# Shaping a minibinder for a NO VEIN C-terminal domain protein

The target is a Protein NO VEIN C-terminal domain-containing protein from Bacillota. Its binding site combines a helical surface carrying Phe203, Val206 and Tyr207, strands bearing Leu170, Tyr172 and Pro178, and loops running from Ile155 to Tyr167.

Target sequence: MSNYSEKEIIAVAIKLLEESGAMTTTELKEALFEEMNPTGNDLGKNKNRTDTKFDQKVRNMVSHRENNELLKYCEYQKVGRNGVLRSKSLSKTQIDEVETQEVQERKRKKRNFRAKIVDFDEINARNKVLGQKGEEYVLQYEKERLPTELSDKVIHVAVEEGDGAGYDILSYDRSGKPKFLEVKTTTGPKYTPFYLSANEKSFLEVYKEDAEIVRVYNFNEQTGQADMYRISGKEFFDKMNVTPIAYKVTVKEE

The starting design is a helical minibinder of 85 residues: MSSSSSDVSPEELEALTYGLVRYLRSKDDPAERAKRRADLEALVAKIFPGIPSEYVDALFNAETLGEGSDVLFEMVLEKRERAAR

The two are predicted to dock like this:
Amino acid sequence: MSNYSEKEIIAVAIKLLEESGAMTTTELKEALFEEMNPTGNDLGKNKNRTDTKFDQKVRNMVSHRENNELLKYCEYQKVGRNGVLRSKSLSKTQIDEVETQEVQERKRKKRNFRAKIVDFDEINARNKVLGQKGEEYVLQYEKERLPTELSDKVIHVAVEEGDGAGYDILSYDRSGKPKFLEVKTTTGPKYTPFYLSANEKSFLEVYKEDAEIVRVYNFNEQTGQADMYRISGKEFFDKMNVTPIAYKVTVKEE
Amino acid sequence: MSSSSSDVSPEELEALTYGLVRYLRSKDDPAERAKRRADLEALVAKIFPGIPSEYVDALFNAETLGEGSDVLFEMVLEKRERAAR
């Protein structure tokens, strides 16, 4: 029956990374499972999850990397939503081979993405600044309209560019029920069109009266003055014309 | 709660959002971070039974509240999708 400690898992992880040069955290988790062949308690399932207690120990090893021995022997780099661990003891040849294949593919993808983003990037940077100012306007409005106990609970959620999902502000109605606000800002007049991502549209569909679009319009960038209207997810699709303008294309899993 | 087992209520999403905030703010205190991670893991397990581990990994790899909040909503959508199958 196995009950591996985090220290024992780290020791094997370092060996595997020295042999392979580099692994994603997913690859490492699979390799550790194969190498250590956990049994008994380590095969126990976490309640309401598909992974094992051993899998959780591997996640803890990576999550606690700043405070355990892992980074003494390898480097960690977040790539997208995943991590890559690289052995510090890689030979020059292994580094060159891994770097040539994986890094060239990443550099090519990053270069294509960056060329696309540089053309779009200046427009998005201007729109991002305007959007942040509009969010700050609404954040202040929400904090002023609510009693102190609720006002102190209002959270400004930073939204990444691109395929962001969710909402910009966690706020409340006067009864203390959560309201999820998505802010859409323009310097233009009230009826200036705005865009939704698929996830923003889904958020309104899922949360209905608990989600709102707050449209900030006539925004004066020099004074910070603006007008606004609000529309709940419950009413949104009855009152707004929504026309698809783009589709996300992915390869099917088969 | 009025929502079915396939939905994540507004109160559940609020709790997840605060759990994420506390986790992110604890990055410089190992004991606090372990506690906040365990608390959020428990909440995730309760709200998202059977969620693929890739979502959990992405959530705990998030570096900003916005990034993590995006993952949380993707988990909400995944739960709805699985219930509809």
């Amino acid at each position: 029956m196995s009950n591996y400690s985090e220290k024992e898992i780290i020791a094997v992880a370092i060996k595997l990374l020295e042999e392979s040069g580099a692994m994603t955290t997913t690859e490492l988790k699979e390799a550790l499972f194969e190498e250590m062949n956990p049994t008994g308690n380590d095969l126990g399932k976490n309640k309401n999850r598909t992974d094992t207690k051993f899998d959780q120990k591997v996640r803890n090893m990576v999550s606690h990397r700043e405070n355990n021995e892992l980074l003494k022997y390898c480097e960690y780099q977040k790539v997208g939503r995943n991590g890559v661990l690289r052995s510090k003891s890689l030979s020059k040849t292994q580094i060159d081979e891994v770097e040539t294949q994986e890094v060239q593919e990443r550099k090519r993808k990053k270069r294509n993405f960056r060329a696309k983003i540089v053309d779009f990037d200046e427009i998005n940077a201007r729109n991002k600044v305007l959007g942040q100012k509009g969010e700050e306007y609404v954040l202040q409005y929400e904090k002023e309209r609510l009693p102190t106990e609720l006002s102190d609970k209002v959270i400004h959620v930073a939204v990444e560019e691109g395929d962001g999902a969710g909402y910009d502000i966690l706020s409340y109605d006067r009864s203390g029920k959560p309201k999820f606000l998505e802010v859409k800002t323009t310097t233009g007049p009230k009826y200036t069109p705005f865009y939704l991502s698929a996830n923003e549209k889904s958020f309104l569909e899922v949360y209905k009266e608990d989600a709102e679009i707050v449209r900030v319009y006539n925004f004066n960038e020099q004074t910070g003055q603006a007008d606004m209207y609000r529309i709940s997810g419950k009413e949104f699709f009855d009152k707004m014309n929504v026309t698809p303008i783009a589709y996300k294309v992915t390869v099917k899993e088969e | 709660m009025s929502s079915s087992s396939s939905d994540v209520s507004p109160e559940e999403l609020e709790a997840l959002t605060y759990g994420l905030v506390r986790y992110l703010r604890s990055k410089d205190d190992p004991a606090e971070r372990a506690k906040r991670r365990a608390d959020l893991e428990a909440l995730v397990a309760k709200i998202f039974p059977g969620i693929p581990s890739e979502y959990v990994d992405a959530l705990f790899n998030a570096e900003t509240l916005g990034e993590g909040s995006d993952v949380l909503f993707e988990m909400v959508l995944e739960k709805r999708e699985r219930a509809a199958r």

Every structure and binding effect here is computed, and none has been measured. Each trial mutates the baseline, the best design so far, and is compared with it. Mutations always refer to the binder.

## Helix 1, helix 4 and the stretch between

Does E14K+I51L favour binding or disfavour it? The prediction strongly disfavours it. The binder's Glu14, on helix 1, forms a salt bridge with target Lys153 and a hydrogen bond to Tyr172. Lysine loses both and brings positive charge towards Lys153. That is the likelier cause, since the binder's loop residue Ile51 only grazes the target and leucine makes no lasting contact.

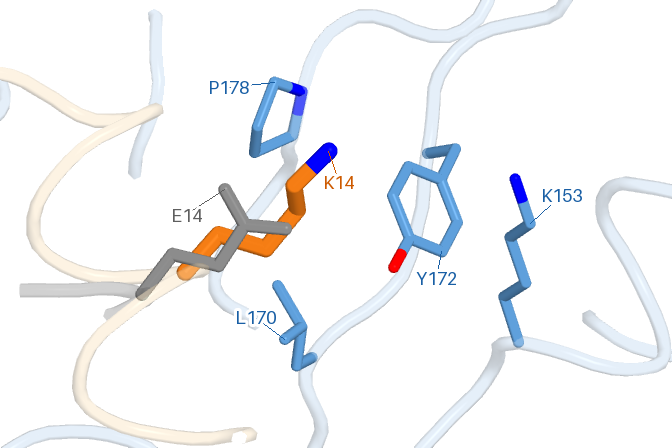
E14K beside Lys153, Leu170, Tyr172 and Pro178, with the old side chain gray, the new one orange and target residues blue. Throughout, dashed lines are the polar contacts of just the one model drawn; some don't hold up in repeat predictions, and the text doesn't count them.

How does L65V+F73I change binding? It leaves predicted binding about as is. On helix 4, valine keeps Leu65's contact with target Val157. Isoleucine lacks Phe73's reach to target Val206 and Tyr207, but holds Phe203 and adds Ala165 and Tyr167. The binder's Val76 now meets Tyr207, perhaps compensating.

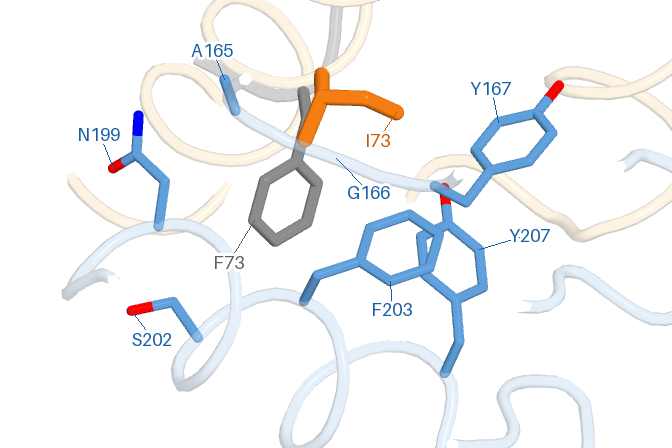
F73I among target Ala165, Tyr167, Phe203 and Tyr207.

Is V56D expected to enhance affinity or reduce it? Neither. The binder's Val56, on helix 3, rests on target Arg49. Aspartate forms salt bridges with Arg49 and Arg59 but also approaches the target's Asp51, so attraction and repulsion may cancel.

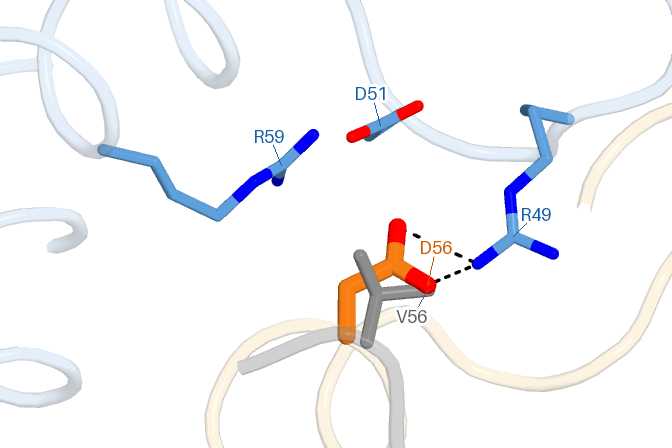
V56D with target Arg49, Asp51 and Arg59.

Does L77M help or hinder binding? Neither, the prediction suggests. Leucine and methionine both lean from helix 4 onto target Ser202, so the more flexible chain finds nothing new.

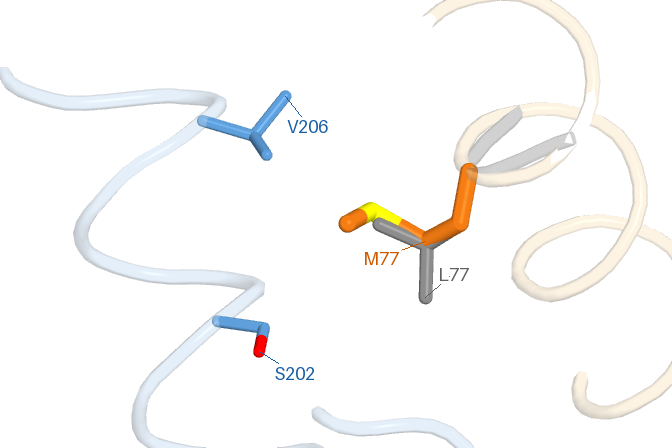
L77M near target Ser202 and Val206.

What does A45K+E74P do to binding? It sharply erodes predicted binding. Lysine loses Ala45's faint touch on target Asn48, and proline removes Glu74's salt bridge to target Arg81. The pose shifts, and the binder's Phe73 leaves target Ser202 and Tyr207. Proline cannot donate a backbone hydrogen bond, so it plausibly distorts helix 4.

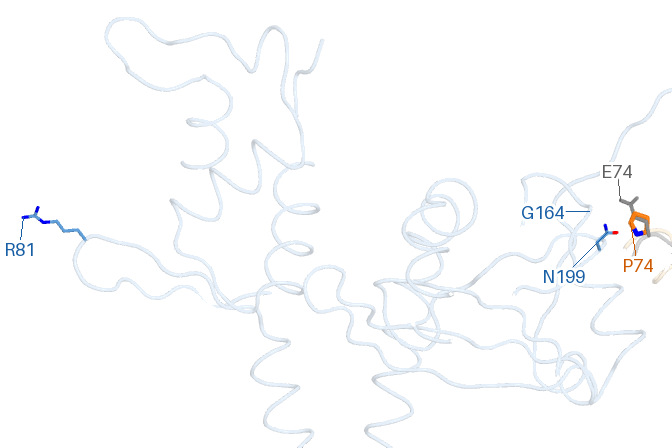
E74P with target Arg81, Gly164 and Asn199.

Should N61A raise affinity or lower it? It is expected to do neither. The binder's Asn61, on helix 3, makes a backbone hydrogen bond to target Lys78. With alanine the contact disappears, suggesting it contributes little.

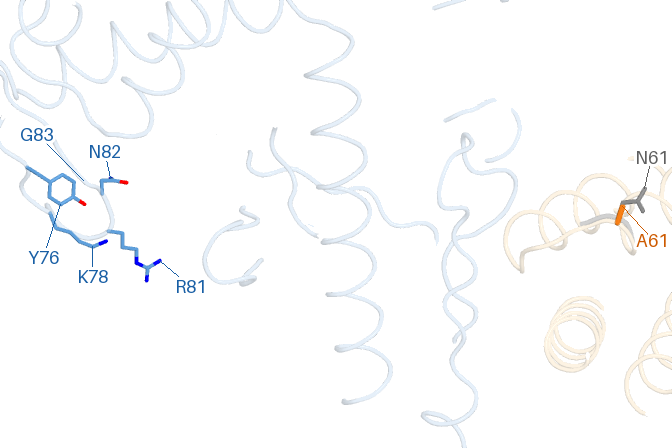
N61A near target Tyr76, Lys78 and Arg81.

## Around the start of helix 1

Is P10K+E67L favourable or unfavourable for binding? Unfavourable, by prediction. The binder's Pro10 nestles against target Pro178, Phe180, Tyr207 and Asp210. Lysine gains a salt bridge to Asp210 but lets go of Tyr207. On helix 4, leucine also removes Glu67's salt bridge to target Lys78, and the pose moves. Either mutation could be responsible.

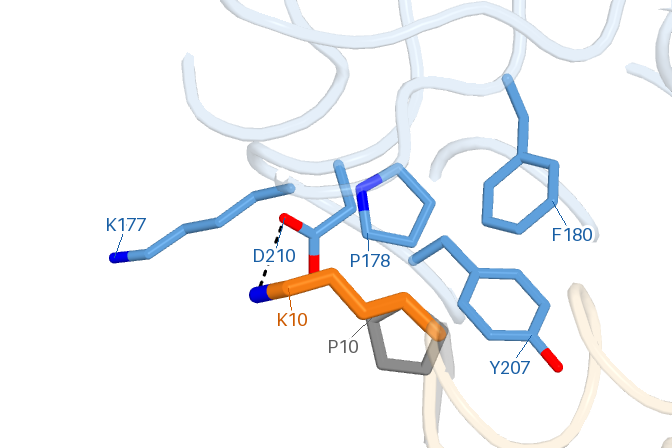
P10K among target Pro178, Phe180, Tyr207 and Asp210.

How does V8I+R80Q affect binding? It erodes modelled binding. The binder's loop residue 8 keeps its backbone hydrogen bond to target Tyr207, and residue 80 on helix 4 still touches target Val206. These contacts don't explain the decline.

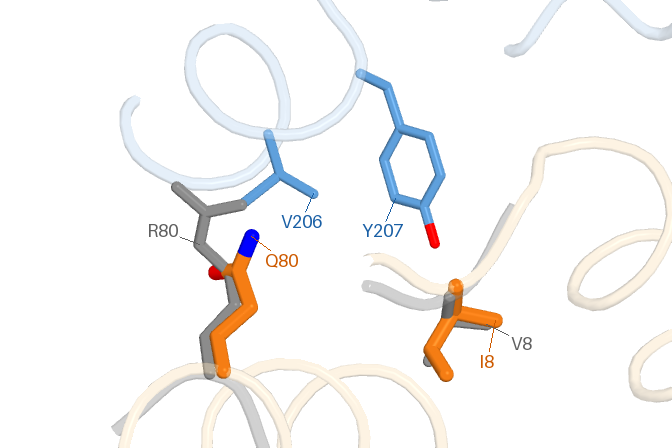
V8I and R80Q beside target Val206 and Tyr207.

Is L13F+E63R expected to be affinity-enhancing or affinity-reducing? Neither. The binder's Leu13 sits among target Phe180, Phe203 and Tyr207, an aromatic patch suited to hydrophobic side chains. Phenylalanine keeps these neighbours and adds Tyr167, while arginine drops the contact between the binder's loop residue 63 and target Lys78.

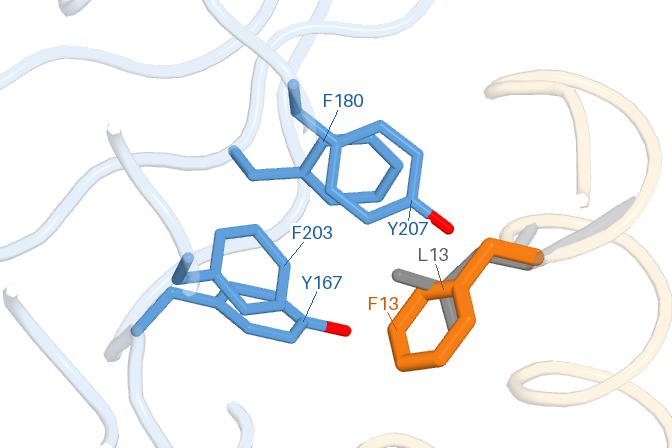
L13F among target Tyr167, Phe180, Phe203 and Tyr207.

Does P10K+G50K favour binding or disfavour it? The model disfavours it. Lys10 again trades target Tyr207 for a salt bridge to Asp210, and replacing the binder's Gly50 removes a backbone hydrogen bond with target Asn48. Two setbacks sharing P10K suggest that compact proline suits this spot better, though neither isolates it.

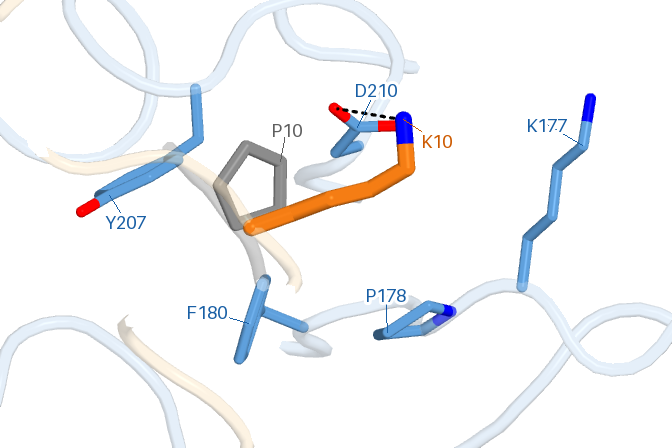
P10K with target Lys177, Pro178, Phe180, Tyr207 and Asp210.

## Along helix 1 and across to helix 4

What effect does Y18H+A31E have on binding? It boosts predicted binding, and the pair becomes the baseline. Like Tyr18, histidine hydrogen-bonds to the backbone of target Lys153 and touches Ile155. The smaller ring gives up Leu170 but adds a hydrogen bond to Tyr172. The pose shifts, bringing the binder's Val21 onto target Ile155 and Val76 onto Tyr207. Residue 31 on helix 2 makes no stable contact either way, so histidine is the likelier contributor.

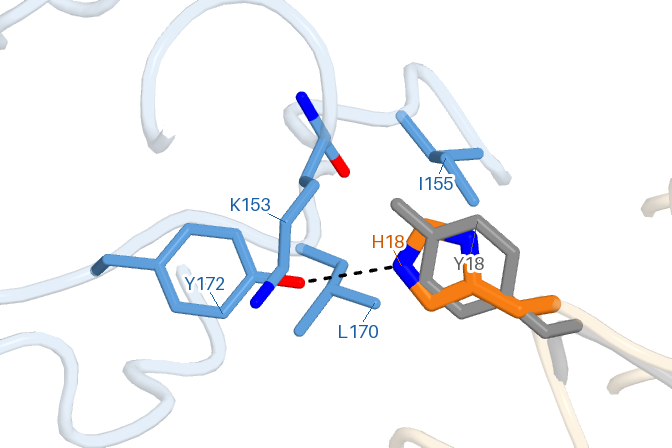
Y18H among target Lys153, Ile155, Leu170 and Tyr172.

Will V76L enhance affinity or reduce it? It is expected to reduce it greatly. Leucine still meets target Tyr207, but the pose moves, separating the binder's Glu11 from target Pro178 and Phe73 from Ser202. The longer side chain may wedge helix 4 out of place.

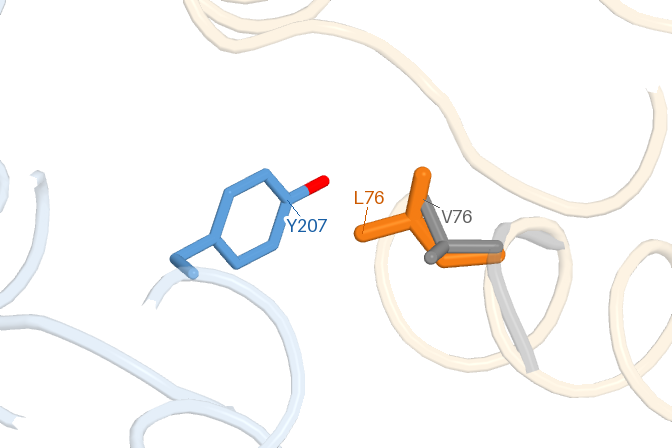
V76L against target Tyr207.

Does T17V+V21H help binding or hurt it? It helps in the prediction, and both mutations are carried forward. Valine gives up Thr17's hydrogen bond to target Tyr167 but keeps Leu170, a greasy neighbour that may prefer a methyl to a hydroxyl. Histidine takes over Val21's contact with target Ile155, and the binder's Phe73 regains Tyr207. The credit cannot be split.

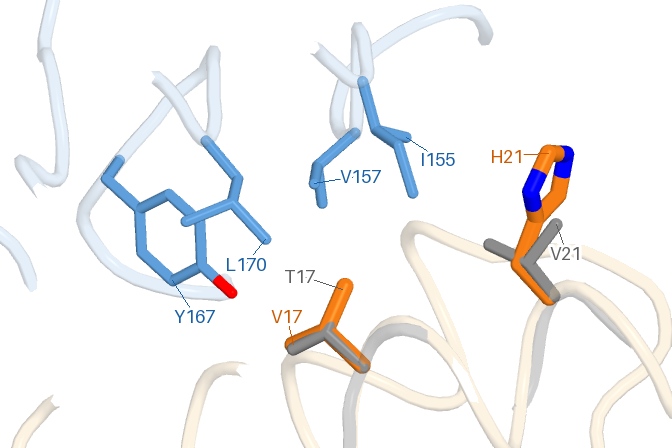
T17V and V21H with target Ile155, Val157, Tyr167 and Leu170.

How does M1Q+L13W alter binding? It severely erodes computed binding. The binder's first residue stays free of lasting contacts. Trp13 keeps the aromatic patch and hydrogen-bonds to target Tyr167, yet the binder's Phe73 and Val76 both lose target Tyr207. A space that accepts leucine or phenylalanine is probably too tight for tryptophan.

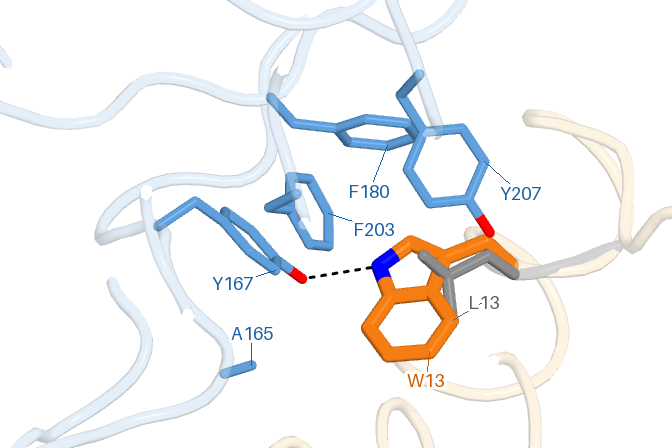
L13W among target Tyr167, Phe180, Phe203 and Tyr207.

## Helix 4 and the target's acidic loop

Is S9A+D70W expected to raise affinity or lower it? Neither. The binder's residue 9 only brushes target Tyr207 in both forms. Tryptophan keeps Asp70's contact with target Gly164 and loses its hydrogen bond to Asn199. The pose shifts, but the large ring finds no new partner.

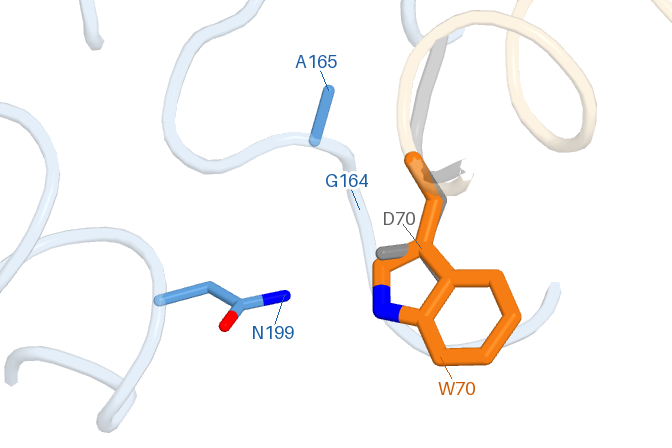
D70W near target Gly164, Ala165 and Asn199.

Does D70K favour binding or disfavour it? It favours predicted binding and joins the baseline. Lysine also gives up the bond to target Asn199, but reaches Asp163 as well as Gly164. No salt bridge appears, yet positive charge plausibly suits this acidic loop. Merely removing aspartate seems insufficient, given the tryptophan result.

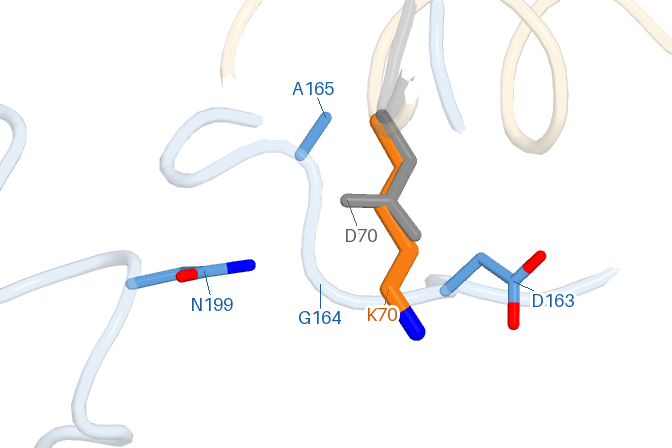
D70K beside target Asp163, Gly164, Ala165 and Asn199.

What does E67N do to binding? It leaves modelled binding much as it was. By now the binder's Glu67 has no persistent target contact, and asparagine makes none either.

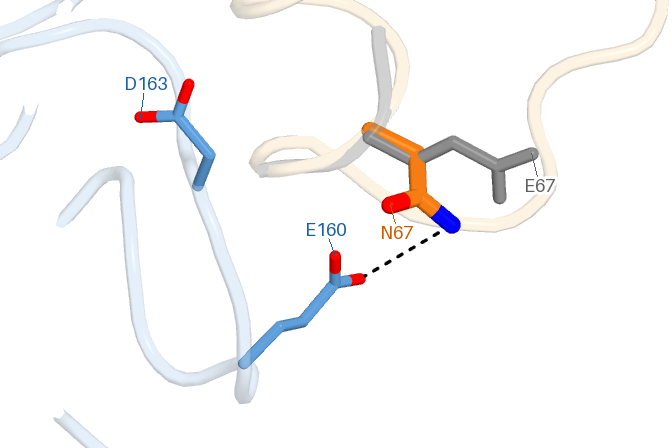
E67N near target Glu160 and Asp163.

Is L65V+R80K likely to enhance affinity or reduce it? It is expected to do neither. Valine loosens Leu65's contact with target Val157 to a graze, while lysine, long and positive like Arg80, still lies against target Val206.

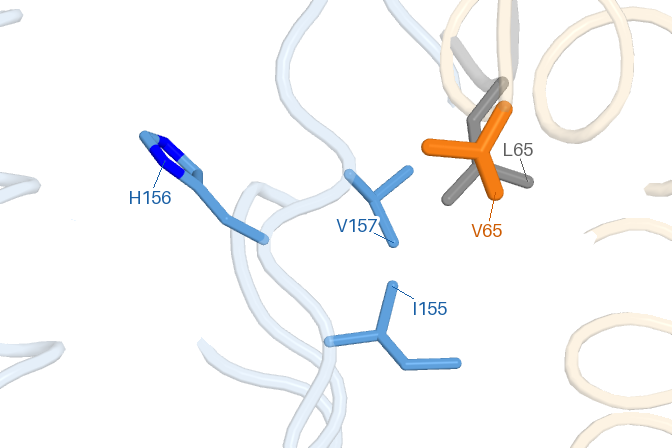
L65V near target Ile155, His156 and Val157.

## What this target wants

The best design carries T17V+Y18H+V21H+A31E+D70K. It is predicted to bind far better than the start, with a confidently modelled interface.

Its sequence is: MSSSSSDVSPEELEALVHGLHRYLRSKDDPEERAKRRADLEALVAKIFPGIPSEYVDALFNAETLGEGSKVLFEMVLEKRERAAR

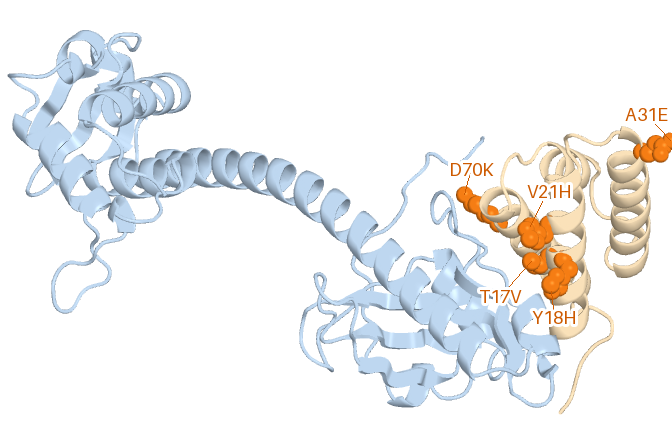
The final complex, with the target pale blue, the binder pale orange and side chains that differ from the start as orange spheres.

The predictions favour an interface carried by binder helices 1 and 4. On helix 1, they favour compact Pro10 and leucine or phenylalanine at 13 against the target's aromatic patch, and acidic Glu14 facing target Lys153 and Tyr172. Further along, the preferred set is hydrophobic Val17 on target Leu170, hydrogen-bonding His18 by Lys153 and Tyr172, and His21 on Ile155, though each arrived as part of a pair.

On helix 4, they favour positive Lys70 by target Asp163, a hydrophobic residue at 73 on Phe203, and small Val76 on Tyr207. Position 80 accepts arginine or lysine. The contacts that the binder's middle stretch makes at the start are absent from the final interface.

The clearest thing to avoid is leucine at 76. Paired mutations also warn against tryptophan at 13, lysine at 10 or 14, and proline within helix 4. In these predictions, a new salt bridge or hydrogen bond is no guarantee of progress, especially when it comes at the expense of packing on target Tyr207.